User: Which surface does this nanobody cover on its target, a putative TetR/AcrR family transcriptional regulator from Paenibacillaceae?

Target: MSHYEYLDKSVVRTRLLLHAAILDLIDDRPYASVSVTDITKKAGVNRVTFYSYYSSKAELMEEIIEEKFNEYFSIVECIEPLKDIDQLMAGLEIYFRKSLHHISLNVKFYRILLSGALLEYKDQFEKRLHVCLKQILRKAEINGGKKSPVDLDFYIEWTIGGTIHIIHKWLASGMSTSQEQFMKQMLLISAVSSKLFGTSGDAFVT

Starting nanobody: EVQLVESGGGVVQPGGSLRLSCVASRITPRGRSRAWYRQTPGNQRDWLATIYRSGYLKYADSVKGRFTVSRDNAKNTVYLQMNSLRPEDTALYYCRDFLNDYWGQGTLVTVSS

The two are predicted to dock like this:
Amino acid sequence: MSHYEYLDKSVVRTRLLLHAAILDLIDDRPYASVSVTDITKKAGVNRVTFYSYYSSKAELMEEIIEEKFNEYFSIVECIEPLKDIDQLMAGLEIYFRKSLHHISLNVKFYRILLSGALLEYKDQFEKRLHVCLKQILRKAEINGGKKSPVDLDFYIEWTIGGTIHIIHKWLASGMSTSQEQFMKQMLLISAVSSKLFGTSGDAFVT
Amino acid sequence: EVQLVESGGGVVQPGGSLRLSCVASRITPRGRSRAWYRQTPGNQRDWLATIYRSGYLKYADSVKGRFTVSRDNAKNTVYLQMNSLRPEDTALYYCRDFLNDYWGQGTLVTVSS
């Protein structure tokens, strides 16, 4: 174990306790109603320790958001949409598998986010998804040499809206459908949608 | 909006060291998380390290032990200390503000004899 790993252990544990505490509290009641005292009591951490890391609950929440978005969007940025349809479909399967796995390891966070309880951050998440998908679809459209009959922004908003909704329902159900079956449904829809952007050799739409 | 400027890139021999800087041109209240990435031609940007608002540090396995991130909040600057450099570390190095998805223009590091 590296020297840095030993120095980080108590910091890591304290951060995890504070992160879990605020998420537990806002899962039950509005974010605005949660105080630093509530968070520190729930976490078993004194206020002096809290203030050594954060000046406010907003800074704590922002750090959680930054960490989860960093993890999620690093998965999205690994997709290569520029190849033939078989490579695009394989890339989408890897993306869906990794993203759903990440979500399943962070159920409470994503249930809170996708519910709209933190609306500003839900909006930021959706905007970044839009930018990422638009870049992928534009490259696919250029490489396929065929302009879609559907406006890209319209299709992307429709897709994000539907996807956010079904993921939120899936999490609320306690993930009653297996991750594999859920992913297969998303892939089937994506395969059908690809026809909007061409037929043969065209890059796939998501 | 926030503008990020990287500096400190250059040419260095294998085994050498460089220190990169990332300065934000507009100050946000208290430091934000900053991440370092690098990119070789024709490839995606690879994540290297992140320093979070709390001071918590994360590193990619590929650079752990060789690269160190530090921060000077008074100067709104984040540093990347790169030691034991290898030819495969040759890349354009970027700084990123994750929450608002801002990137710098990059600074070039070339490791060659």
């Amino acid at each position: 174990m590296s020297h840095y790993e030993y120095l980080d252990k108590s910091v890591v544990r304290t951060r995890l306790l504070l992160h879990a505490a605020i998420l537990d509290l806002i899962d039950d009641r509005p974010y605005a109603s949660v105080s630093v005292t509530d968070i520190t009591k729930k976490a078993g951490v004194n206020r002096v320790t809290f203030y050594s890391y954060y000046s406010s609950k907003a800074e704590l929440m922002e750090e959680i958001i930054e960490e989860k978005f960093n993890e999620y969007f690093s998965i999205v940025e690994c997709i290569e949409p520029l190849k033939d349809i078989d490579q695009l479909m394989a890339g989408l399967e890897i993306y869906f598998r990794k993203s759903l796995h990440h979500i399943s390891l962070n159920v409470k966070f994503y249930r809170i986010l996708l519910s709209g309880a933190l609306l500003e951050y839900k909006d930021q998440f959706e905007k970044r998804l839009h930018v990422c998908l638009k870049q992928i679809l534009r490259k696919a459209e250029i490489n396929g040499g065929k302009k879609s009959p559907v406006d890209l922004d319209f299709y992307i908003e429709w897709t994000i809206g539907g996807t956010i909704h079904i993921i939120h329902k899936w999490l609320a159900s306690g993930m009653s459908t297996s991750q594999e079956q859920f992913m297969k449904q998303m892939l089937l829809i994506s395969a059908v949608s690809s026809k909007l952007f061409g037929t043969s050799g065209d890059a796939f739409v998501t | 909006e926030v503008q990020l400027v990287e500096s400190g890139g250059g040419v260095v021999q294998p085994g050498g060291s460089l220190r990169l800087s990332c300065v934000a041109s507009r100050i946000t209240p208290r430091g934000r998380s900053r991440a370092w990435y690098r990119q070789t031609p024709g490839n995606q940007r690879d994540w290297l390290a992140t320093i979070y608002r709390s001071g918590y540090l994360k590193y990619a396995d590929s650079v752990k032990g060789r690269f160190t991130v530090s921060r000077d909040n008074a100067k709104n600057t984040v540093y990347l200390q790169m030691n034991s450099l290898r030819p495969e570390d040759t890349a354009l190095y970027y700084c990123r503000d994750f929450l608002n998805d801002y990137w710098g223009q990059g600074t070039l590091v070339t490791v060659s004899s």

Model: It covers a mostly helical, acidic surface lined by the target's Glu59, Glu62, Glu63, Glu66 and Glu67, with Tyr53, Tyr54, Phe69, Asn70 and Arg128 nearby. Numbering is sequential along each chain and follows no antibody scheme. All structures and binding effects here are computed estimates that only experiments could confirm.

User: What happens to binding in the R30N+F98K variant?

Model: The binder's Arg30, in CDR1, forms a salt bridge with target Glu59 and a hydrogen bond to the Tyr53 backbone. Phe98, in CDR3, rests against target Asn70, and its backbone bonds to Arg128. Binding likely goes down. No reliable bound arrangement emerges, and either substitution could be responsible.

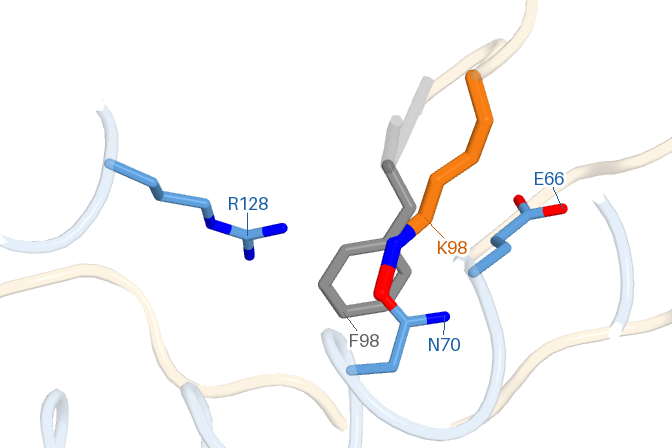
F98K near target Glu66, Asn70 and Arg128, with the old side chain gray, the new one orange and target residues blue. Only one of the repeated predictions is pictured each time, with dashes for its possible hydrogen bonds; a bond that most other predictions lack is treated as absent in the text.

User: What's the binding verdict on R96D+F98Y?

Model: Phe98 changes along with its CDR3 neighbor Arg96, which pairs with target Glu77 but sits near the like-charged Arg128. The prediction is unfavorable: weaker binding. The variant cannot be placed with confidence, so any benefit from removing that repulsion appears to be outweighed.

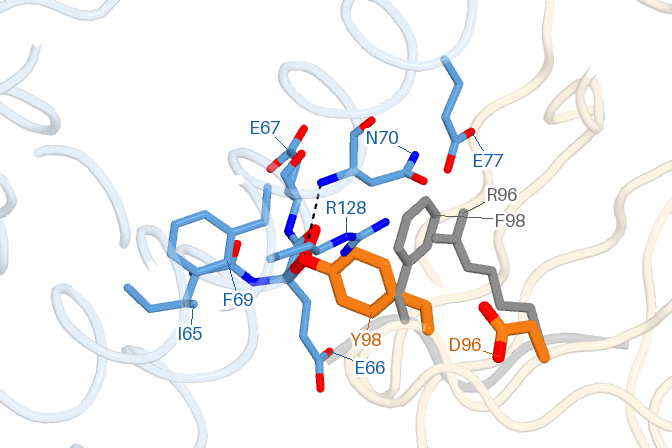
R96D+F98Y near target Phe69, Asn70, Glu77 and Arg128.

User: Could R53N+S54Y cost the binder some of its grip on the target?

Model: In CDR2, Arg53 forms salt bridges with target Glu59 and Glu62, while Ser54 touches target Tyr54 and hydrogen-bonds to Glu63. Yes, the predicted grip loosens sharply. No clear binding position remains; lost charge pairing or a bulky ring in serine's place may be why.

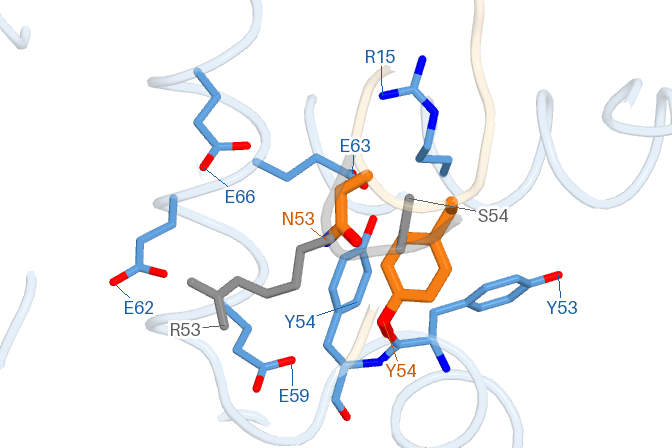
R53N+S54Y near target Tyr54, Glu59, Glu62 and Glu63.

User: Categorise P29I+R53H: affinity-enhancing, affinity-reducing, or affinity-neutral.

Model: Pro29, in CDR1, has no lasting target contact, while binder Arg53 holds those two salt bridges. The pair is predicted to be affinity-enhancing and becomes the baseline. The nanobody shifts, its His53 nestles against target Tyr54, Glu62 and Glu63, and its Arg30 loses the bridge to Glu59. A compact ring may fit here better than a long charged chain, though Ile29 could also contribute.

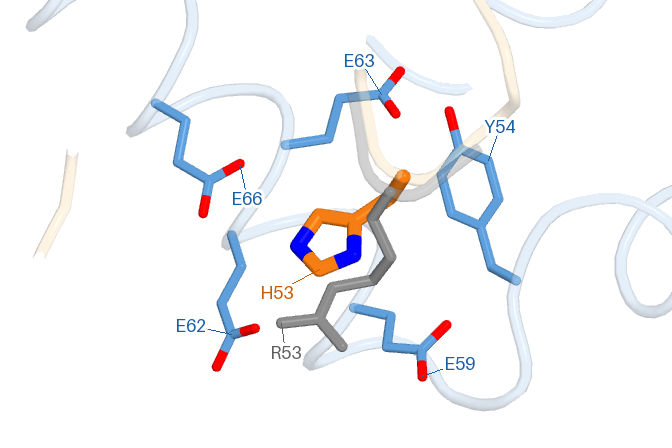
R53H near target Tyr54, Glu59, Glu62 and Glu63.

User: What happens to binding with S54D+R96N?

Model: Binder Ser54 now touches target Tyr53 and Tyr54 and bonds to Glu63, while binder Arg96 merely lies near target Arg128. Binding likely goes down a lot. The complex is too uncertain to read, but an aspartate beside Glu63 would plausibly replace a hydrogen bond with repulsion.

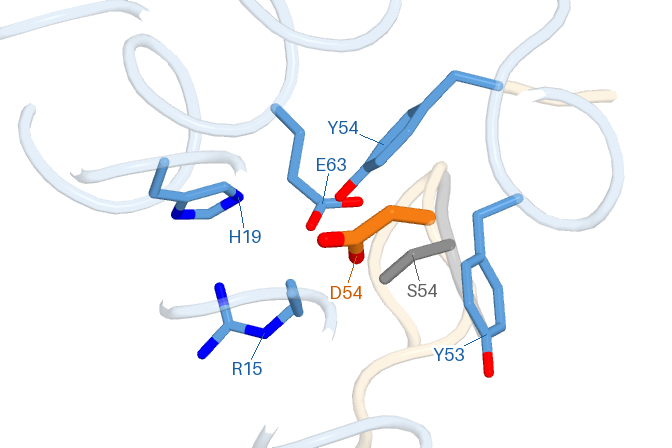
S54D overlaid on the baseline's pose, near target Tyr53, Tyr54 and Glu63.

User: What's the verdict on Y52N+S54H?

Model: Tyr52, in CDR2, lies across target Glu63, Glu66 and Glu67 and hydrogen-bonds to Asn70; binder Ser54 bonds to Glu63. Unfavorable: much weaker predicted binding. No convincing arrangement forms. Asparagine may cover too little of the helix, or histidine may crowd the serine's spot.

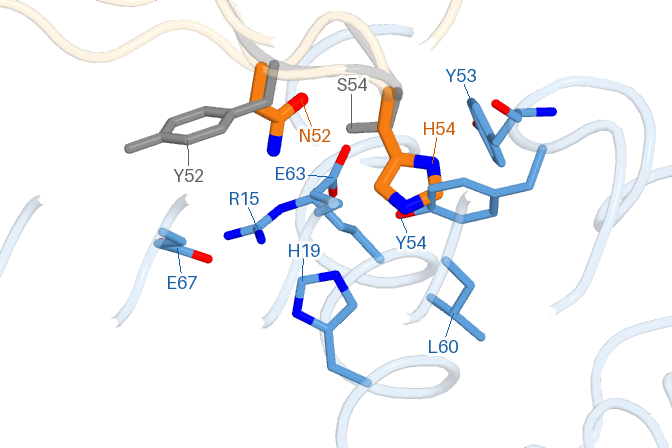
Y52N+S54H overlaid on the baseline's pose, near target Tyr54, Glu63 and Glu67.

User: Could N100R+D101G cost the binder some grip?

Model: Neither Asn100 nor Asp101, both in CDR3, holds a stable target contact in this baseline. No, the modelled grip tightens, and both substitutions are kept. The nanobody repositions, its Arg100 forms a salt bridge with target Glu62, and its Tyr56 reaches target Leu7. Gly101 makes no lasting contact. Adding a positive charge and removing a negative one probably suits this acidic surface, though the effects cannot be separated.

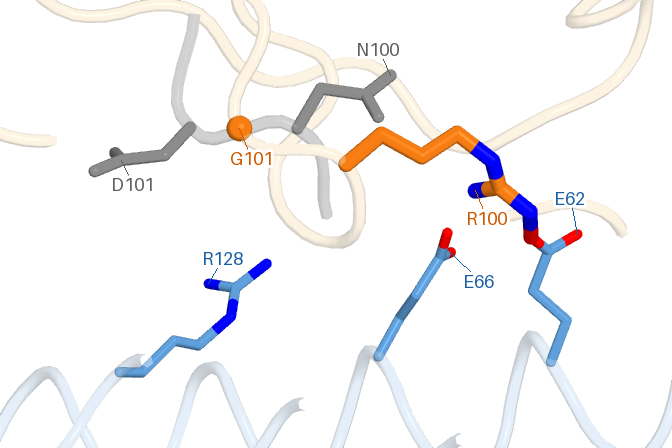
N100R+D101G near target Glu62, Glu66 and Arg128.

User: How would you categorise H53R+L57K?

Model: Binder His53 fits against target Tyr54, Glu59, Glu62 and Glu63, hydrogen-bonding to the last two. Leu57, also in CDR2, only grazes target Glu5, Tyr6 and Leu7. The pair is computed to be strongly affinity-reducing. It has no dependable placement, perhaps because the ring's fit is lost, although Lys57 may share the blame.

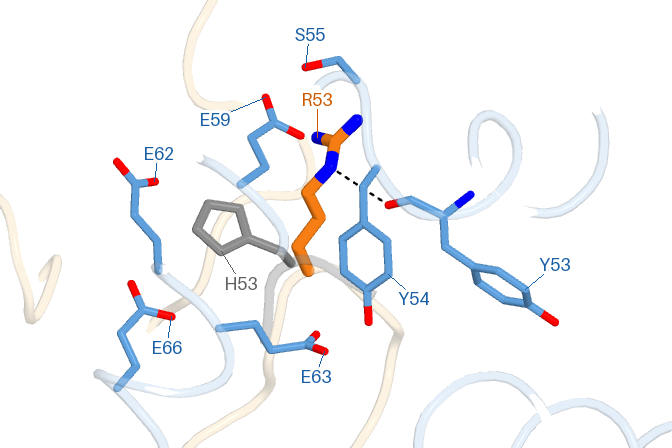
H53R near target Tyr54, Glu59, Glu62 and Glu63.

User: What happens to binding in the I29L variant?

Model: The binder's Ile29 has no persistent contact with the target. Binding likely goes down steeply. The bound position becomes uncertain, which the contacts don't explain. Isoleucine branches closer to the backbone than leucine and might help shape CDR1.

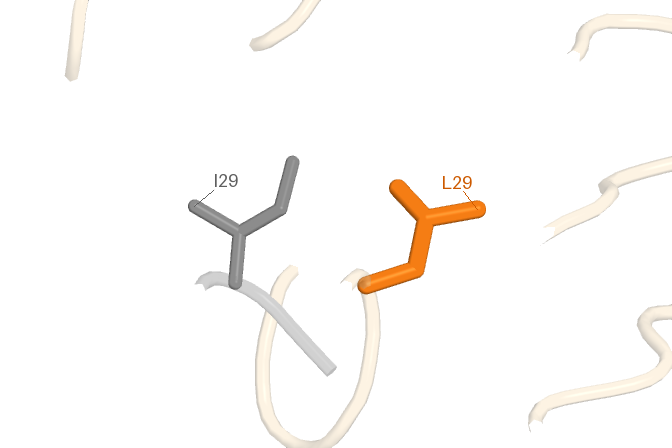
I29L, with no target residue close enough to be drawn.

User: What's the binding verdict on Y52K+Y56R?

Model: In CDR2, Tyr52 covers target Glu63, Glu66 and Glu67, and Tyr56 leans on target Leu7, Val12 and Arg15. Unfavorable: far weaker binding is expected. The nanobody finds no settled position. Positive charge may be a poor replacement for broad aromatic contact, and its Arg56 could repel target Arg15.

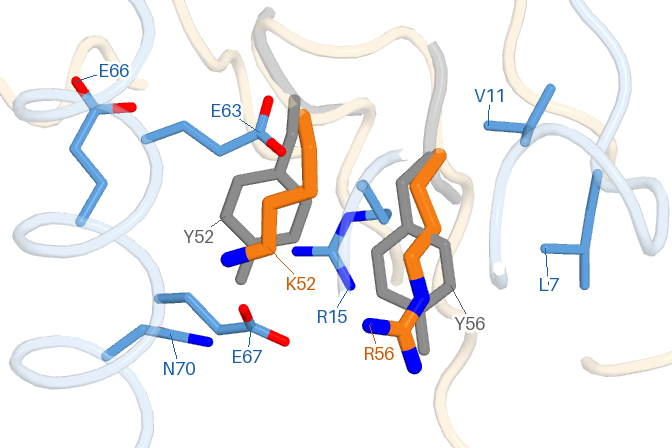
Y52K+Y56R overlaid on the baseline's pose, near target Leu7, Arg15, Glu63 and Glu67.

User: Could I51T+F98R loosen the binder's grip?

Model: Ile51, in CDR2, just brushes target Glu5, while binder Phe98 now sits against target Phe69, Asn70 and Arg128. Yes, the predicted grip loosens greatly. There is no trustworthy structure, but arginine would plausibly sacrifice ring packing and put a like charge beside Arg128.

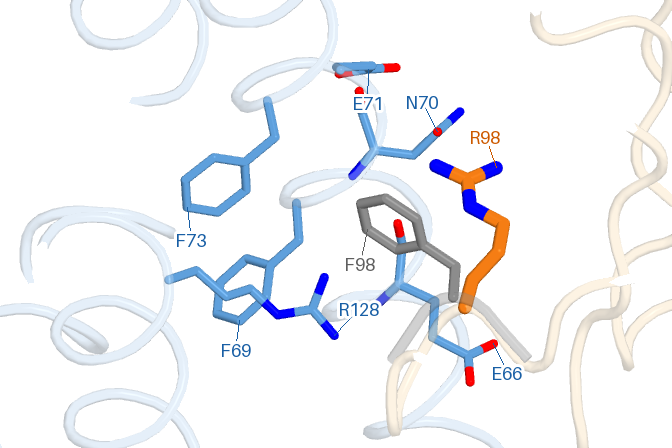
F98R overlaid on the baseline's pose, near target Phe69, Asn70 and Arg128.

User: Categorise Y52D+R100G by its effect on affinity.

Model: Binder Tyr52 lies over three target glutamates, and binder Arg100 pairs with target Glu62. Strongly affinity-reducing, by prediction. No well-defined complex results, possibly because the variant both sets an acid among acids and gives up a salt bridge.

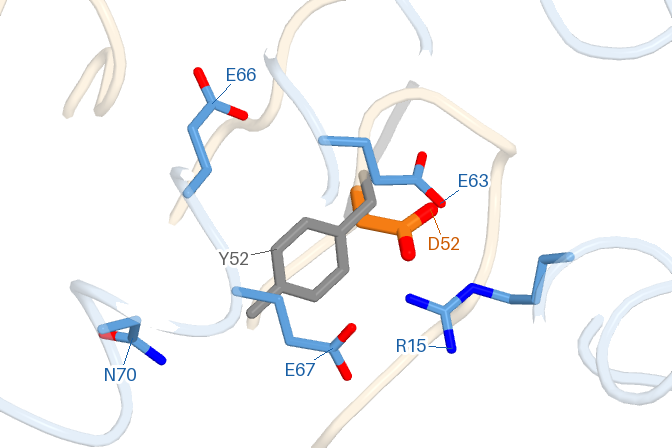
Y52D overlaid on the baseline's pose, near target Glu63, Glu66 and Glu67.

User: What happens to binding with I51T+F98Y?

Model: Again, binder Ile51 skims target Glu5, and binder Phe98 meets target Phe69, Asn70 and Arg128. Binding likely falls a long way. The docking is unresolved. Tyrosine's extra hydroxyl may fit poorly, but both variants carrying Thr51 fare badly, so it might instead be unsettling CDR2.

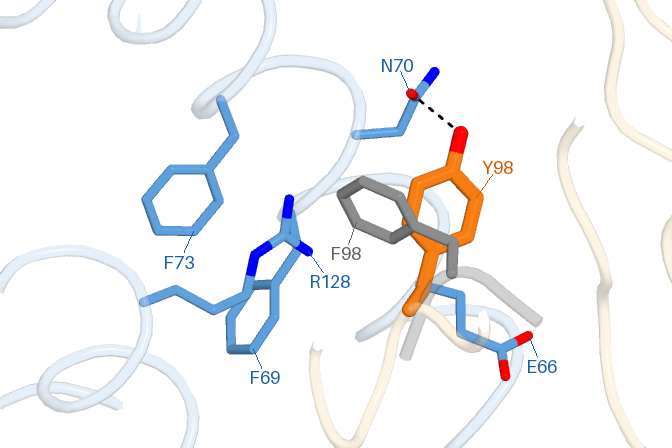
F98Y near target Phe69, Asn70, Phe73 and Arg128.

User: What's the verdict on G101E?

Model: The binder's Gly101 has no side chain and no regular target contact. Favorable: stronger predicted binding, making this the baseline. Glu101 lies against target Arg128 and forms a salt bridge with it, a likely source of the gain. CDR1 also engages further, with Arg30 pairing with target Glu62, and Arg32 with target Glu59 while bonding to the Tyr53 backbone. Even on an acidic target, an acid can apparently help where it faces a basic residue.

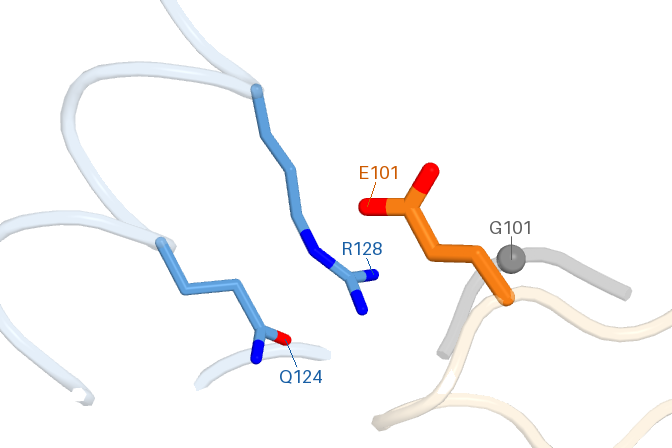
G101E near target Gln124 and Arg128.

User: Could F98D+E101D cost the binder some grip?

Model: Binder Phe98 contacts target Glu66, Phe69, Asn70 and Arg128, and binder Glu101 pairs with that same arginine. Yes, the grip is expected to loosen. Asp98 offers only a hydrogen bond to Asn70, and Asp101 loses hold of Arg128, perhaps being too short. The nanobody also shifts, bringing its Asp97 near target Glu66 and breaking its Arg30 bridge to Glu62.

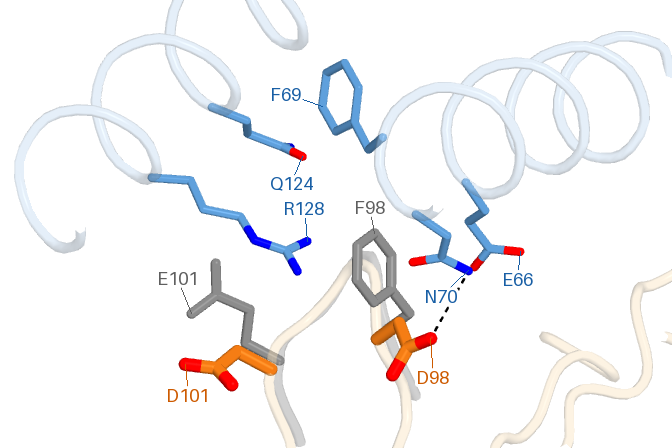
F98D+E101D near target Glu66, Phe69, Asn70 and Arg128.

User: Which affinity category fits H53K+F98D?

Model: Binder His53 sits among target Tyr54, Glu59, Glu62 and Glu63, while binder Phe98 occupies the patch around target Phe69. The prediction is strongly affinity-reducing. In a shifted complex, Lys53 engages only Glu59, Asp98 only bonds to target Asn70, and the CDR1 arginines lose their recently gained contacts. Polar links seem unable to make up for two packed rings.

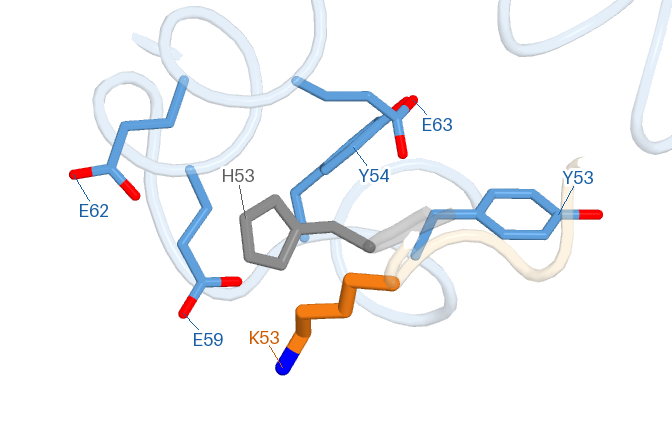
H53K near target Tyr54, Glu59, Glu62 and Glu63.

User: What happens to binding in the R34I+H53K variant?

Model: Arg34, in CDR1, has no sustained target contact, whereas binder His53 has its packing and its hydrogen bonds to target Glu62 and Glu63. Binding likely drops sharply. Ile34 also stays off the target. Lys53 forms salt bridges with target Glu62 and Glu66, but the Tyr54 and Glu63 contacts vanish, as do the same CDR1 links. This suggests that fit matters more here than charge.

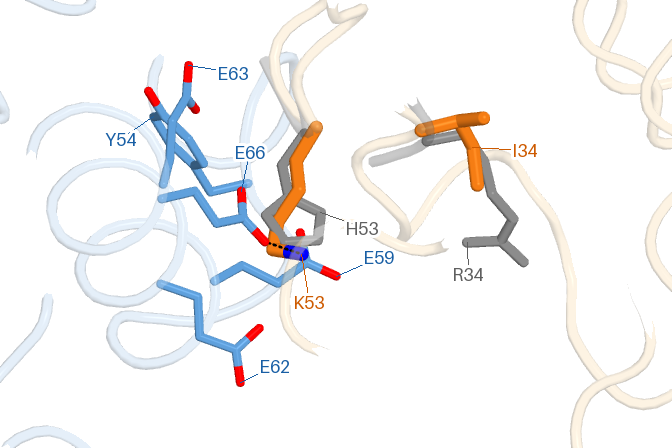
R34I+H53K near target Tyr54, Glu59, Glu62 and Glu66.

User: What's the binding verdict on H53K alone?

Model: Only binder His53 changes, with its contacts to target Tyr54 and the surrounding glutamates. Unfavorable: much weaker binding is predicted. No credible placement emerges. This substitution is enough by itself to do the damage, supporting the idea that a flexible lysine cannot stand in for the ring.

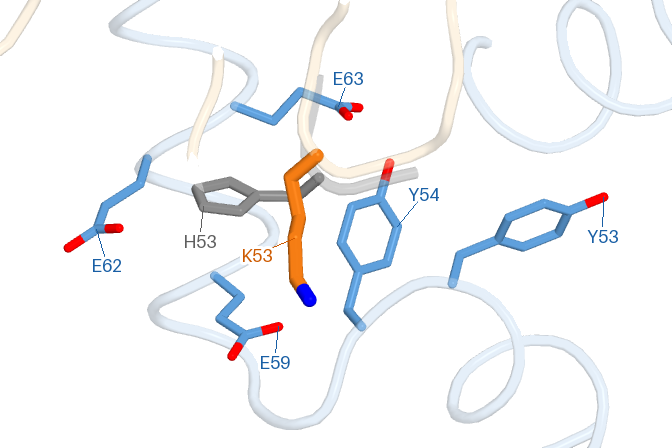
H53K near target Tyr53, Tyr54, Glu62 and Glu63.

User: Which design comes out best overall?

Model: The one carrying P29I+R53H+N100R+D101E, with position 101 reached by way of glycine. It is predicted to bind far better than the starting nanobody, with moderate confidence in the modelled interface.

Final nanobody: EVQLVESGGGVVQPGGSLRLSCVASRITIRGRSRAWYRQTPGNQRDWLATIYHSGYLKYADSVKGRFTVSRDNAKNTVYLQMNSLRPEDTALYYCRDFLREYWGQGTLVTVSS

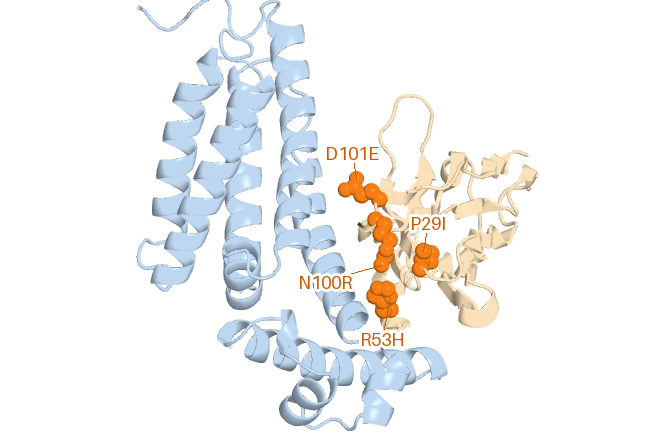
The whole final complex, with the target pale blue, the binder pale orange and side chains that differ from the start as orange spheres.

User: So what does this target want from a binder?

Model: The predictions favor rings laid against its helices and the adjoining loop. In CDR2, these are Tyr52 across target Glu63, Glu66 and Glu67, His53 between target Tyr54 and the glutamates, and Tyr56 on target Val12 and Arg15. A small Ser54 among them bonds to target Glu63. In CDR3, Phe98 covers the patch at target Phe69, Asn70 and Arg128, and Leu99 adds nonpolar contact around target Ile65.

Around that core, they favor locally matched charges: binder Arg30 and Arg100 with target Glu62, binder Arg32 with target Glu59, binder Lys58 with target Glu71, and binder Glu101 with target Arg128.

The clearest things to avoid in the binder are lysine at 53 and leucine in place of Ile29, each predicted to be costly alone. Paired substitutions also argue, less directly, against replacing the rings at 52, 56 and 98, putting a bulky or acidic residue at 54, or shortening Glu101. Despite the acidic surface, the predictions favor added positive charge only where the ring packing stays intact.